Researcher: The target is a phosphopantetheine attachment site family protein, with this sequence: MTTAINTLELLRKEAAKILNIEAVESNVGLGELGIDSLNVVELIVFCEQLYGSIDPEQLNITQYTTLEQLDAQLHEQQTA

The starting antibody Fv, numbered sequentially along its heavy chain (HC) and light chain (LC), is: VH: QITLKESGPTLVKPTQTLTLTCTFSGFSLSTGVIRFSWIRQPPGKALEWLASIYTKDLKEYNPSLKSRLTVTKDTSKNQVVLTMTNMDPVDTATYYCARDSLSDPGYWGQGTLVTVSS VL: DIQMTQSPSSLSTSVGDRVTITCRASQDIKKFLAWYQQKPGKAPKLLIYDASTLKSGVASRFSGSGSGTDFTFTISSLQPEDVATYFCQQNHELPSTFGQGTKLEIK

A model of the two together, with the target as the first chain:
Amino acid sequence: MTTAINTLELLRKEAAKILNIEAVESNVGLGELGIDSLNVVELIVFCEQLYGSIDPEQLNITQYTTLEQLDAQLHEQQTA
Amino acid sequence: QITLKESGPTLVKPTQTLTLTCTFSGFSLSTGVIRFSWIRQPPGKALEWLASIYTKDLKEYNPSLKSRLTVTKDTSKNQVVLTMTNMDPVDTATYYCARDSLSDPGYWGQGTLVTVSS
Amino acid sequence: DIQMTQSPSSLSTSVGDRVTITCRASQDIKKFLAWYQQKPGKAPKLLIYDASTLKSGVASRFSGSGSGTDFTFTISSLQPEDVATYFCQQNHELPSTFGQGTKLEIK
Repeated sequence: MTTAINTLELLRKEAAKILNIEAVESNVGLGELGIDSLNVVELIVFCEQLYGSIDPEQLNITQYTTLEQLDAQLHEQQTA
Repeated sequence: QITLKESGPTLVKPTQTLTLTCTFSGFSLSTGVIRFSWIRQPPGKALEWLASIYTKDLKEYNPSLKSRLTVTKDTSKNQVVLTMTNMDPVDTATYYCARDSLSDPGYWGQGTLVTVSS
Repeated sequence: DIQMTQSPSSLSTSVGDRVTITCRASQDIKKFLAWYQQKPGKAPKLLIYDASTLKSGVASRFSGSGSGTDFTFTISSLQPEDVATYFCQQNHELPSTFGQGTKLEIK
């Protein structure tokens, strides 16, 4: 994460939009946030719009994955 | 080397629509997160962020101005375009475009002064 | 919106002096703060991002520190070419917002 582009904040806002609520916490698991498997697909589409070329098969996403952890995985793909 | 240059009218009448073009060069759009931003600075005042657009067409707008702003890009021409409707004398400012990447932020154009008056 | 308050609004000091400028955010912005230098008639120049990371090509006399709500920008030994206005920017939450600036002059 950098001051110039705050990708985590973008993910947080999109997740809130998908769930139709005002805000979500970035350090809470996706399952606890109420993000189901369809919502995960929506979030990945957004990630492709933000990050460009990503490999969804290399993402480790479970109900315990947080937005912070998802963003970190996406950052790691940009440096490969 | 990364360069950006703003172009467009320098004088606009109240109620008219402003269209500014940012022409860029010196970097690839094919990898990573790239963001273009429009920022303005009224004479003697703080900078104000207006809008941003990412390489894959994700857009962000300042909520206070969102109804008046449209940002688009034409990657074949290396251009980012800002449209701002219903201009008012308080919108007189120097308008900048800027480009950031995740690891290499902070590239700005020289800016263009837009004066809104009758 | 997150308000960024800088202190002082202006500062006059001597070549070789240590300069300190502070920026306070109205809420926690973690480390998502940048420092810019702007000379009259010129575009802002990014000096520091992520609170303390020096942009490539920027002189080592410039530094930044802090996290959360309180941030400090330092010039270790003021040079004549450092006469400018300095300001901070947060990018933790939209809209991204800027401090009002600190005008730095030499006595």

Modeller: Every structure and every change in binding here is computed, and none is measured.

Researcher: What does LC Phe32Pro do?

Modeller: LC Phe32, in CDR-L1, lies against the target's Thr3 and Asn6. The variant ranks about level with the start, which remains the running best. Proline only grazes Asn6, and the pose shifts: HC Val33 leaves target Ile5 and HC Arg35 loses its hydrogen bond to target Ala4, while HC Leu102 and LC Tyr49 both pick up Ala4. These gains may offset the losses.

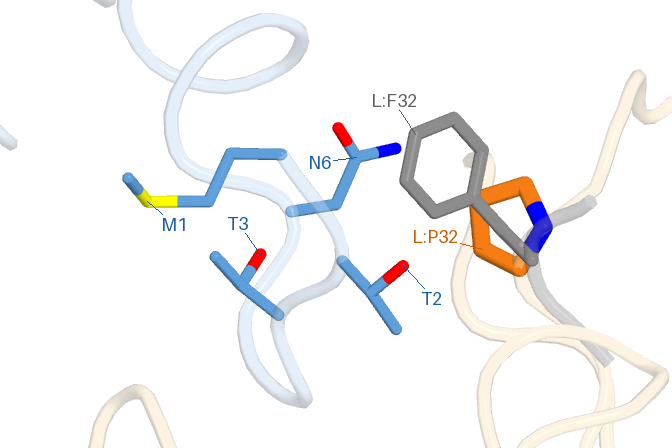
LC Phe32Pro, with the old side chain in gray, the new one in orange, and target Met1, Thr2, Thr3 and Asn6 in blue. Throughout, dashed lines are the polar contacts of just the one model drawn; the text counts only contacts that most of the models share.

Researcher: And HC Thr55Arg?

Modeller: This CDR-H2 threonine has no steady contact with the target. Arginine is predicted to improve binding, and the variant becomes the running best. The new residue only brushes target Tyr51, Gly52 and Ser53, while HC Lys56 comes off target Gly52 and HC Leu58 off target Leu50. A longer reach may help, but the contacts don't readily explain the gain.

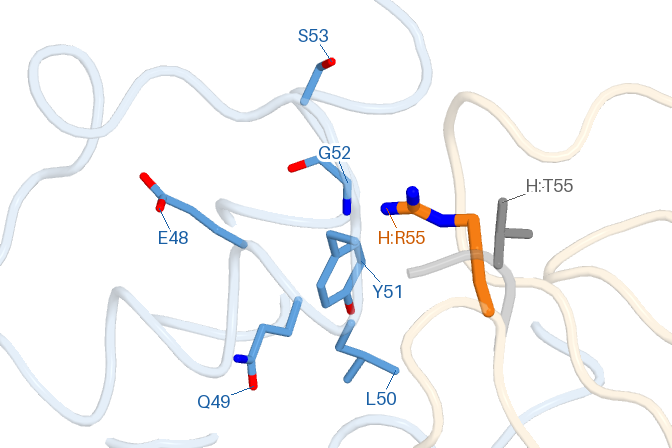
HC Thr55Arg beside the target stretch from Glu48 to Ser53.

Researcher: With that arginine carried forward, how does HC Ser101Tyr fare?

Modeller: The serine, in CDR-H3, makes only glancing contact with target Ala4 and Ile5. Tyrosine scores below the running best and is dropped. For all its size it hardly reaches Ile5, though HC Arg55 settles against target Gly52. The loop probably has to accommodate a bulky ring that gets little packing in return.

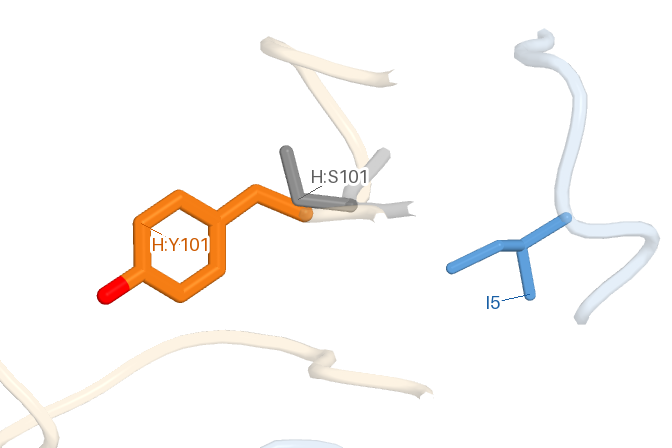
HC Ser101Tyr near target Ile5.

Researcher: What about HC Leu102Thr, next door?

Modeller: The leucine rests on target His75, and its backbone hydrogen-bonds to the backbone of target Ala4. The variant ranks worse, so leucine stays. Threonine makes only faint contact with target Thr2, Ala4, Ile5 and His75, and the hydrogen bond is gone. A short, polar side chain likely cannot span the gap that leucine fills, leaving the loop less well seated.

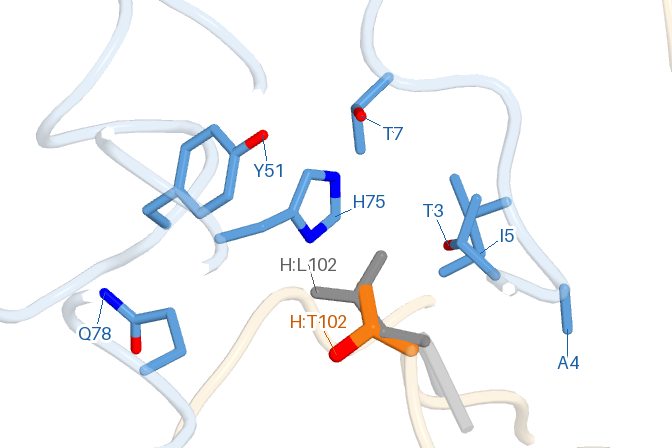
HC Leu102Thr among target residues including Ala4, Ile5, His75 and Gln78.

Researcher: What happens with HC Gly32His?

Modeller: This CDR-H1 glycine forms a backbone-to-backbone hydrogen bond with target Tyr51. Histidine is predicted to impair binding and is not kept. It lies against target Gln78 and bonds to it through its own backbone, giving up Tyr51. HC Lys56 and HC Leu58 regain target Gly52 and Leu50, respectively. A side chain here may disturb the close backbone approach to Tyr51, at a cost those contacts don't repay.

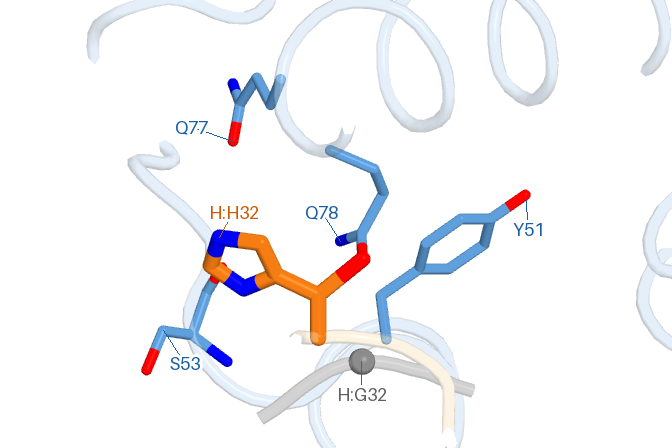
HC Gly32His with target Tyr51, Ser53, Gln77 and Gln78.

Researcher: And LC His92Leu?

Modeller: The histidine, in CDR-L3, hydrogen-bonds to target Asn6 through its backbone. Predicted binding is essentially unchanged, and the running best stands. Leucine makes the same bond, which probably explains the tolerance, since the side chain takes no part in it. Elsewhere, HC Thr31 gains a hydrogen bond to the backbone of target Tyr51, and LC Asp50 loses its packing against target Thr3.

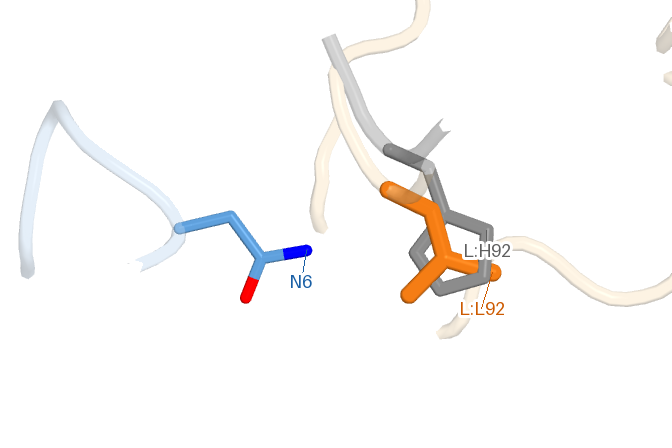
LC His92Leu next to target Asn6.

Researcher: How does HC Pro105Phe compare?

Modeller: The CDR-H3 proline sits against target Ala4. Phenylalanine ranks worse than the running best, so proline remains. The aromatic ring meets the same alanine and adds no partner, so the contacts alone don't account for the drop. Proline's restricted backbone may help hold the loop in shape.

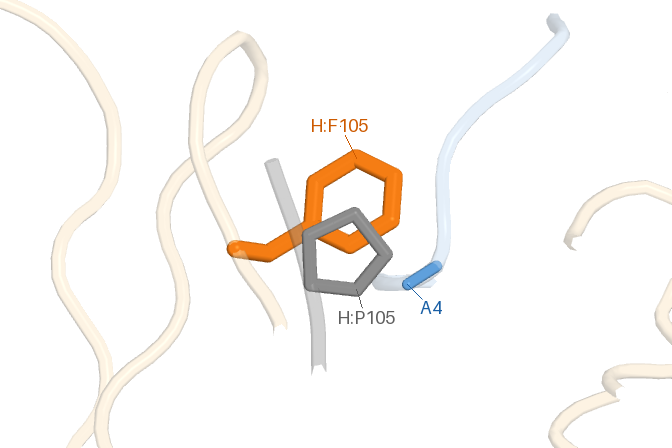
HC Pro105Phe next to target Ala4.

Researcher: What is the prediction for HC Tyr54Val?

Modeller: This CDR-H2 tyrosine lies across target Leu10 and Leu50, both in helices. The variant scores below the running best and is set aside. Valine loses Leu10 and scarcely reaches Leu50. HC Arg55 and HC Leu58 take up contact with Leu50, while HC Lys56 leaves target Gln49. Valine is hydrophobic, but it seems too short to cover this patch as a ring does.

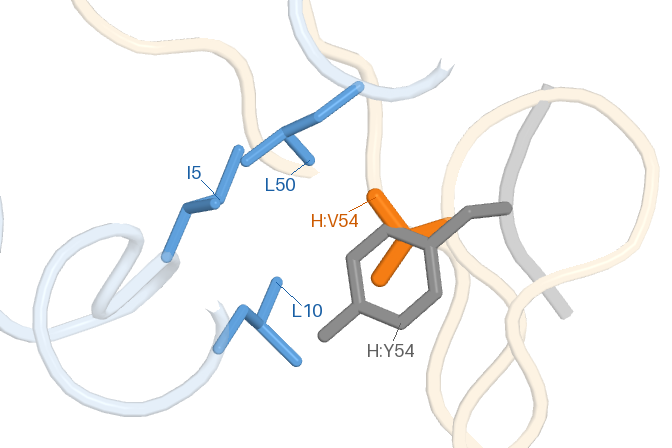
HC Tyr54Val with target Ile5, Leu10 and Leu50.

Researcher: And HC Val33Tyr together with HC Arg55Thr?

Modeller: The valine, in CDR-H1, nestles among target Ile5, Leu50 and Tyr51, and the arginine skims target Tyr51, Gly52 and Ser53. The pair ranks far worse, and neither mutation is kept. Tyrosine retains valine's partners and adds target Thr7, threonine only grazes Gly52, and LC Asp50 loses both its hydrogen bond and its packing with target Thr3. The ring may crowd a site sized for valine, but the variant also undoes a favorable mutation, so tyrosine's share of the loss is unclear.

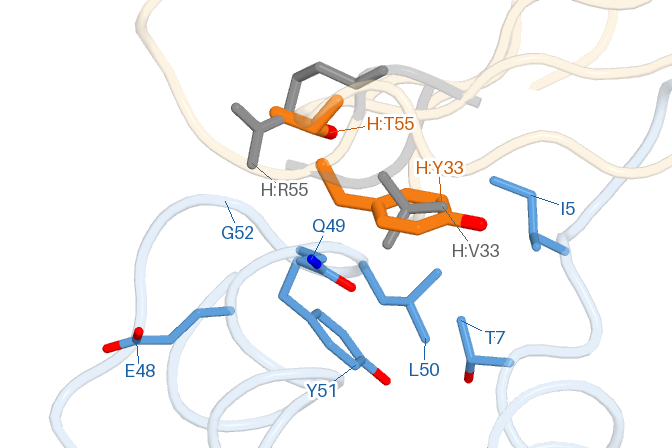
HC Val33Tyr and HC Arg55Thr with target Ile5, Thr7 and Glu48 through Gly52.

Researcher: What does HC Lys56Ile do?

Modeller: In the running best, this CDR-H2 lysine leans on target Gln49. Isoleucine scores far above it, making this variant the running best. It contacts both Gln49 and Leu50. HC Arg55 now hydrogen-bonds to the backbones of those two target residues, and HC Thr31 to that of target Tyr51, although HC Leu58 leaves target Phe46 and LC Asp50 loses its bond to target Thr3. A compact hydrophobic side chain likely suits Leu50 better than a flexible, charged one, and may seat the neighboring residues where they can bond.

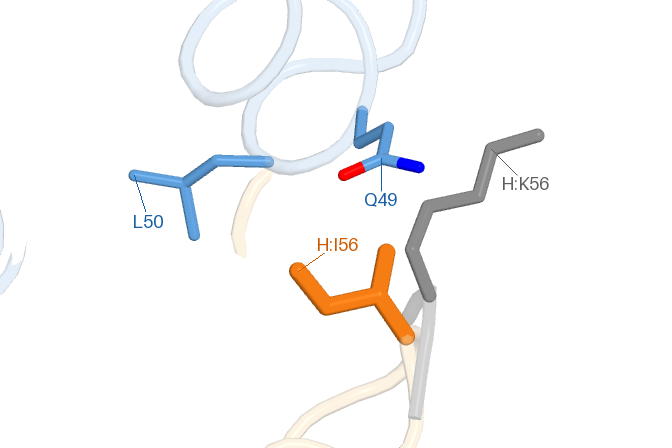
HC Lys56Ile beside target Gln49 and Leu50.

Researcher: On that background, what about HC Tyr54Phe with HC Ser103Met?

Modeller: The tyrosine now rests on target Leu10, and the CDR-H3 serine just brushes target Met1. The variant roughly ties with the running best, so neither mutation is adopted. Phenylalanine keeps Leu10 and adds target Ile5, while methionine lies against target Met1 and Thr79. Those two sit at the ends of the chain, where mobility may make extra contact worth little.

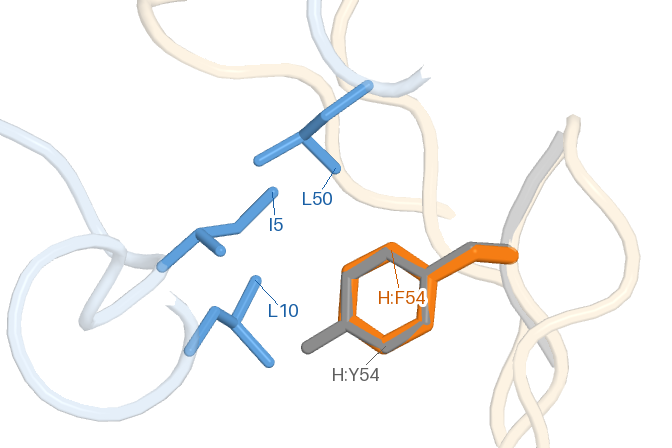
HC Tyr54Phe with target Ile5, Leu10 and Leu50.

Researcher: How does HC Ile56Thr fare?

Modeller: The isoleucine touches target Gln49 and Leu50. Replacing it is predicted to impair binding, so it stays. Threonine holds Gln49 but loses Leu50, and new contacts elsewhere with target Thr2, Thr3 and Ala4 don't compensate. Both side chains branch near the backbone, which suggests that isoleucine's larger nonpolar surface is what matters.

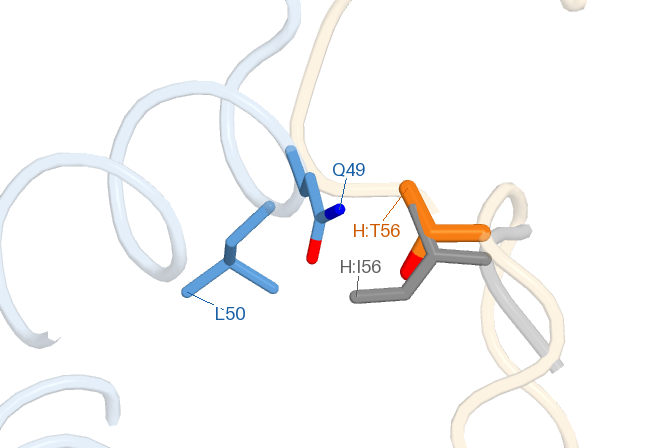
HC Ile56Thr beside target Gln49 and Leu50.

Researcher: And HC Tyr54Phe by itself?

Modeller: The tyrosine's partner is again target Leu10. The ranking hardly moves, and the running best keeps tyrosine. Phenylalanine contacts target Ile5 as well as Leu10. Taken with the valine result, this suggests that the ring does the work and the hydroxyl is dispensable. It also implies that HC Ser103Met adds little in the paired variant.

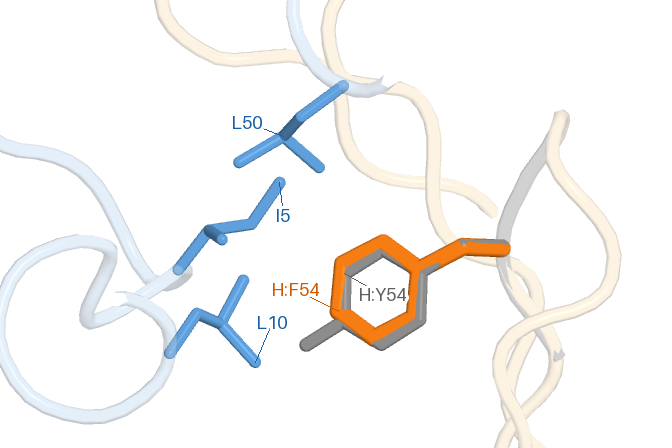
HC Tyr54Phe near target Ile5, Leu10 and Leu50.

Researcher: What happens with HC Gly32Val?

Modeller: The glycine still has its backbone bond to target Tyr51. Valine ranks far worse and is discarded. No reliable pose emerges, so there are no new contacts to describe. A branched side chain may be incompatible with the loop's shape or its approach to the target.

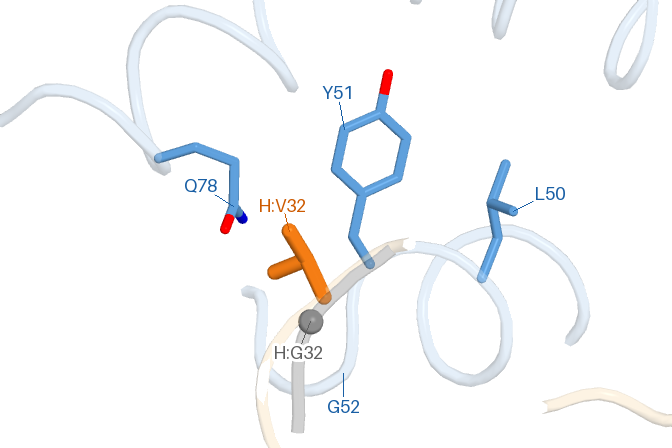
HC Gly32Val with target Leu50, Tyr51, Gly52 and Gln78.

Researcher: And HC Gly32Ala?

Modeller: This adds just a methyl group to the glycine that bonds to target Tyr51. The variant scores far below the running best, and glycine stays. Alanine only skims target Leu50 and Tyr51, and both its own backbone bond and that of HC Thr31 to Tyr51 are lost. With histidine, valine and alanine all ranking lower, the position probably needs glycine's small size or its backbone freedom.

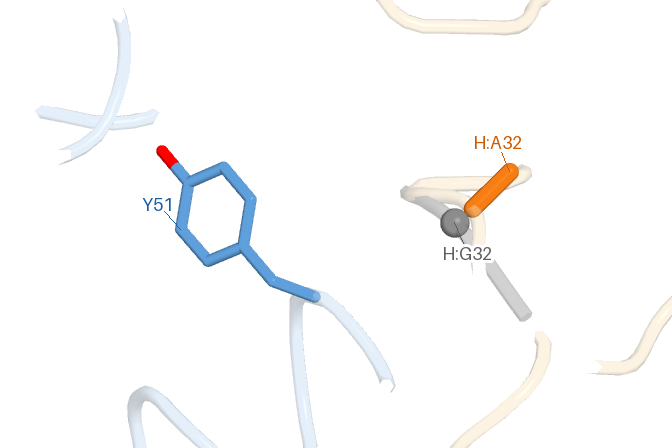
HC Gly32Ala next to target Tyr51.

Researcher: What about LC Leu94Thr with LC Ser96Leu?

Modeller: Both are in CDR-L3, where the leucine grazes target Lys13 and the serine has no consistent target contact. Together the mutations are predicted to improve binding, and both enter the running best. Threonine hydrogen-bonds to Lys13, while the new leucine has no steady target partner either. LC Glu93 also comes up against target Glu9, a potentially unfavorable pairing of like charges. A hydroxyl plausibly suits the lysine better than a hydrocarbon does, but LC Leu96 could be shaping the loop, so neither mutation can take the credit alone.

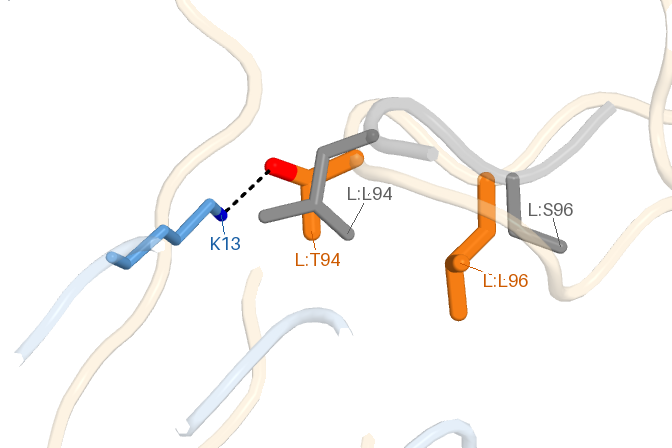
LC Leu94Thr and LC Ser96Leu with target Lys13.

Researcher: How does LC Phe32Ser compare?

Modeller: The phenylalanine now lies against target Asn6. Serine scores about the same, leaving the running best as it is. It makes no steady contact with the target. Since proline is also tolerated here, the ring appears to contribute little.

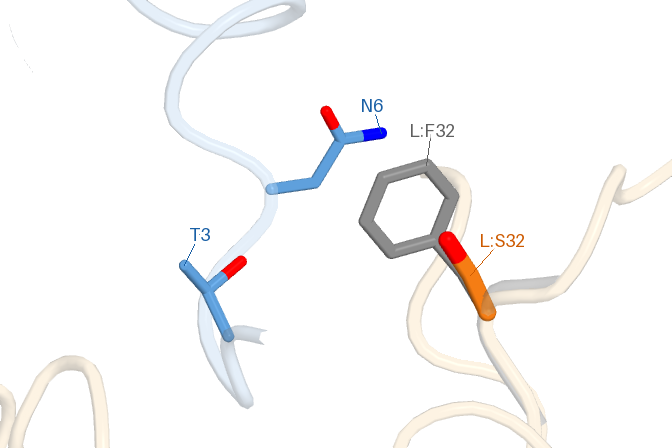
LC Phe32Ser near target Thr3 and Asn6.

Researcher: Which design ranks best overall?

Modeller: The one carrying HC Thr55Arg, HC Lys56Ile, LC Leu94Thr and LC Ser96Leu. It ranks far better than the start, and its interface is predicted with confidence.

Its sequence is: VH: QITLKESGPTLVKPTQTLTLTCTFSGFSLSTGVIRFSWIRQPPGKALEWLASIYRIDLKEYNPSLKSRLTVTKDTSKNQVVLTMTNMDPVDTATYYCARDSLSDPGYWGQGTLVTVSS VL: DIQMTQSPSSLSTSVGDRVTITCRASQDIKKFLAWYQQKPGKAPKLLIYDASTLKSGVASRFSGSGSGTDFTFTISSLQPEDVATYFCQQNHETPLTFGQGTKLEIK

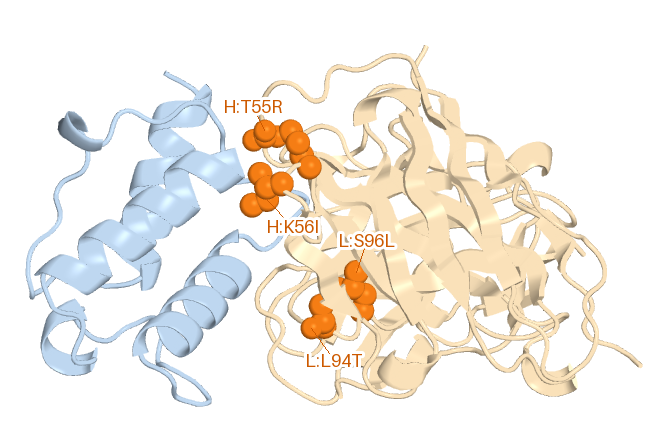
The whole final complex, with the target in pale blue, the binder in pale orange, and side chains that differ from the start as orange spheres.

Researcher: So what does this target want from a binder?

Modeller: The predictions favor well-fitted nonpolar cover for target Ile5, Leu10 and Leu50, bordered by hydrogen bonds to the target's backbone from Gln49 to Tyr51. The cover comes from HC Val33, an aromatic ring at HC 54 and isoleucine at HC 56, which gives the largest predicted gain. The bonds come from HC Thr31, Gly32 and Arg55.

At the target's N-terminal loop, they favor leucine at HC 102 and proline at HC 105, both meeting Ala4. Near target Lys13, they favor a hydrogen-bonding threonine at LC 94, though only its pairing with leucine at LC 96 is assessed. LC 32 and LC 92 appear tolerant.

They argue against any side chain at HC 32, lysine or threonine at HC 56, shorter residues at HC 54 or 102, and bulky aromatics at HC 101, 105 and possibly 33. Extra contacts alone don't reliably raise predicted binding, so a mutation looks most promising when it suits its target neighbors and preserves the backbone hydrogen bonds around it.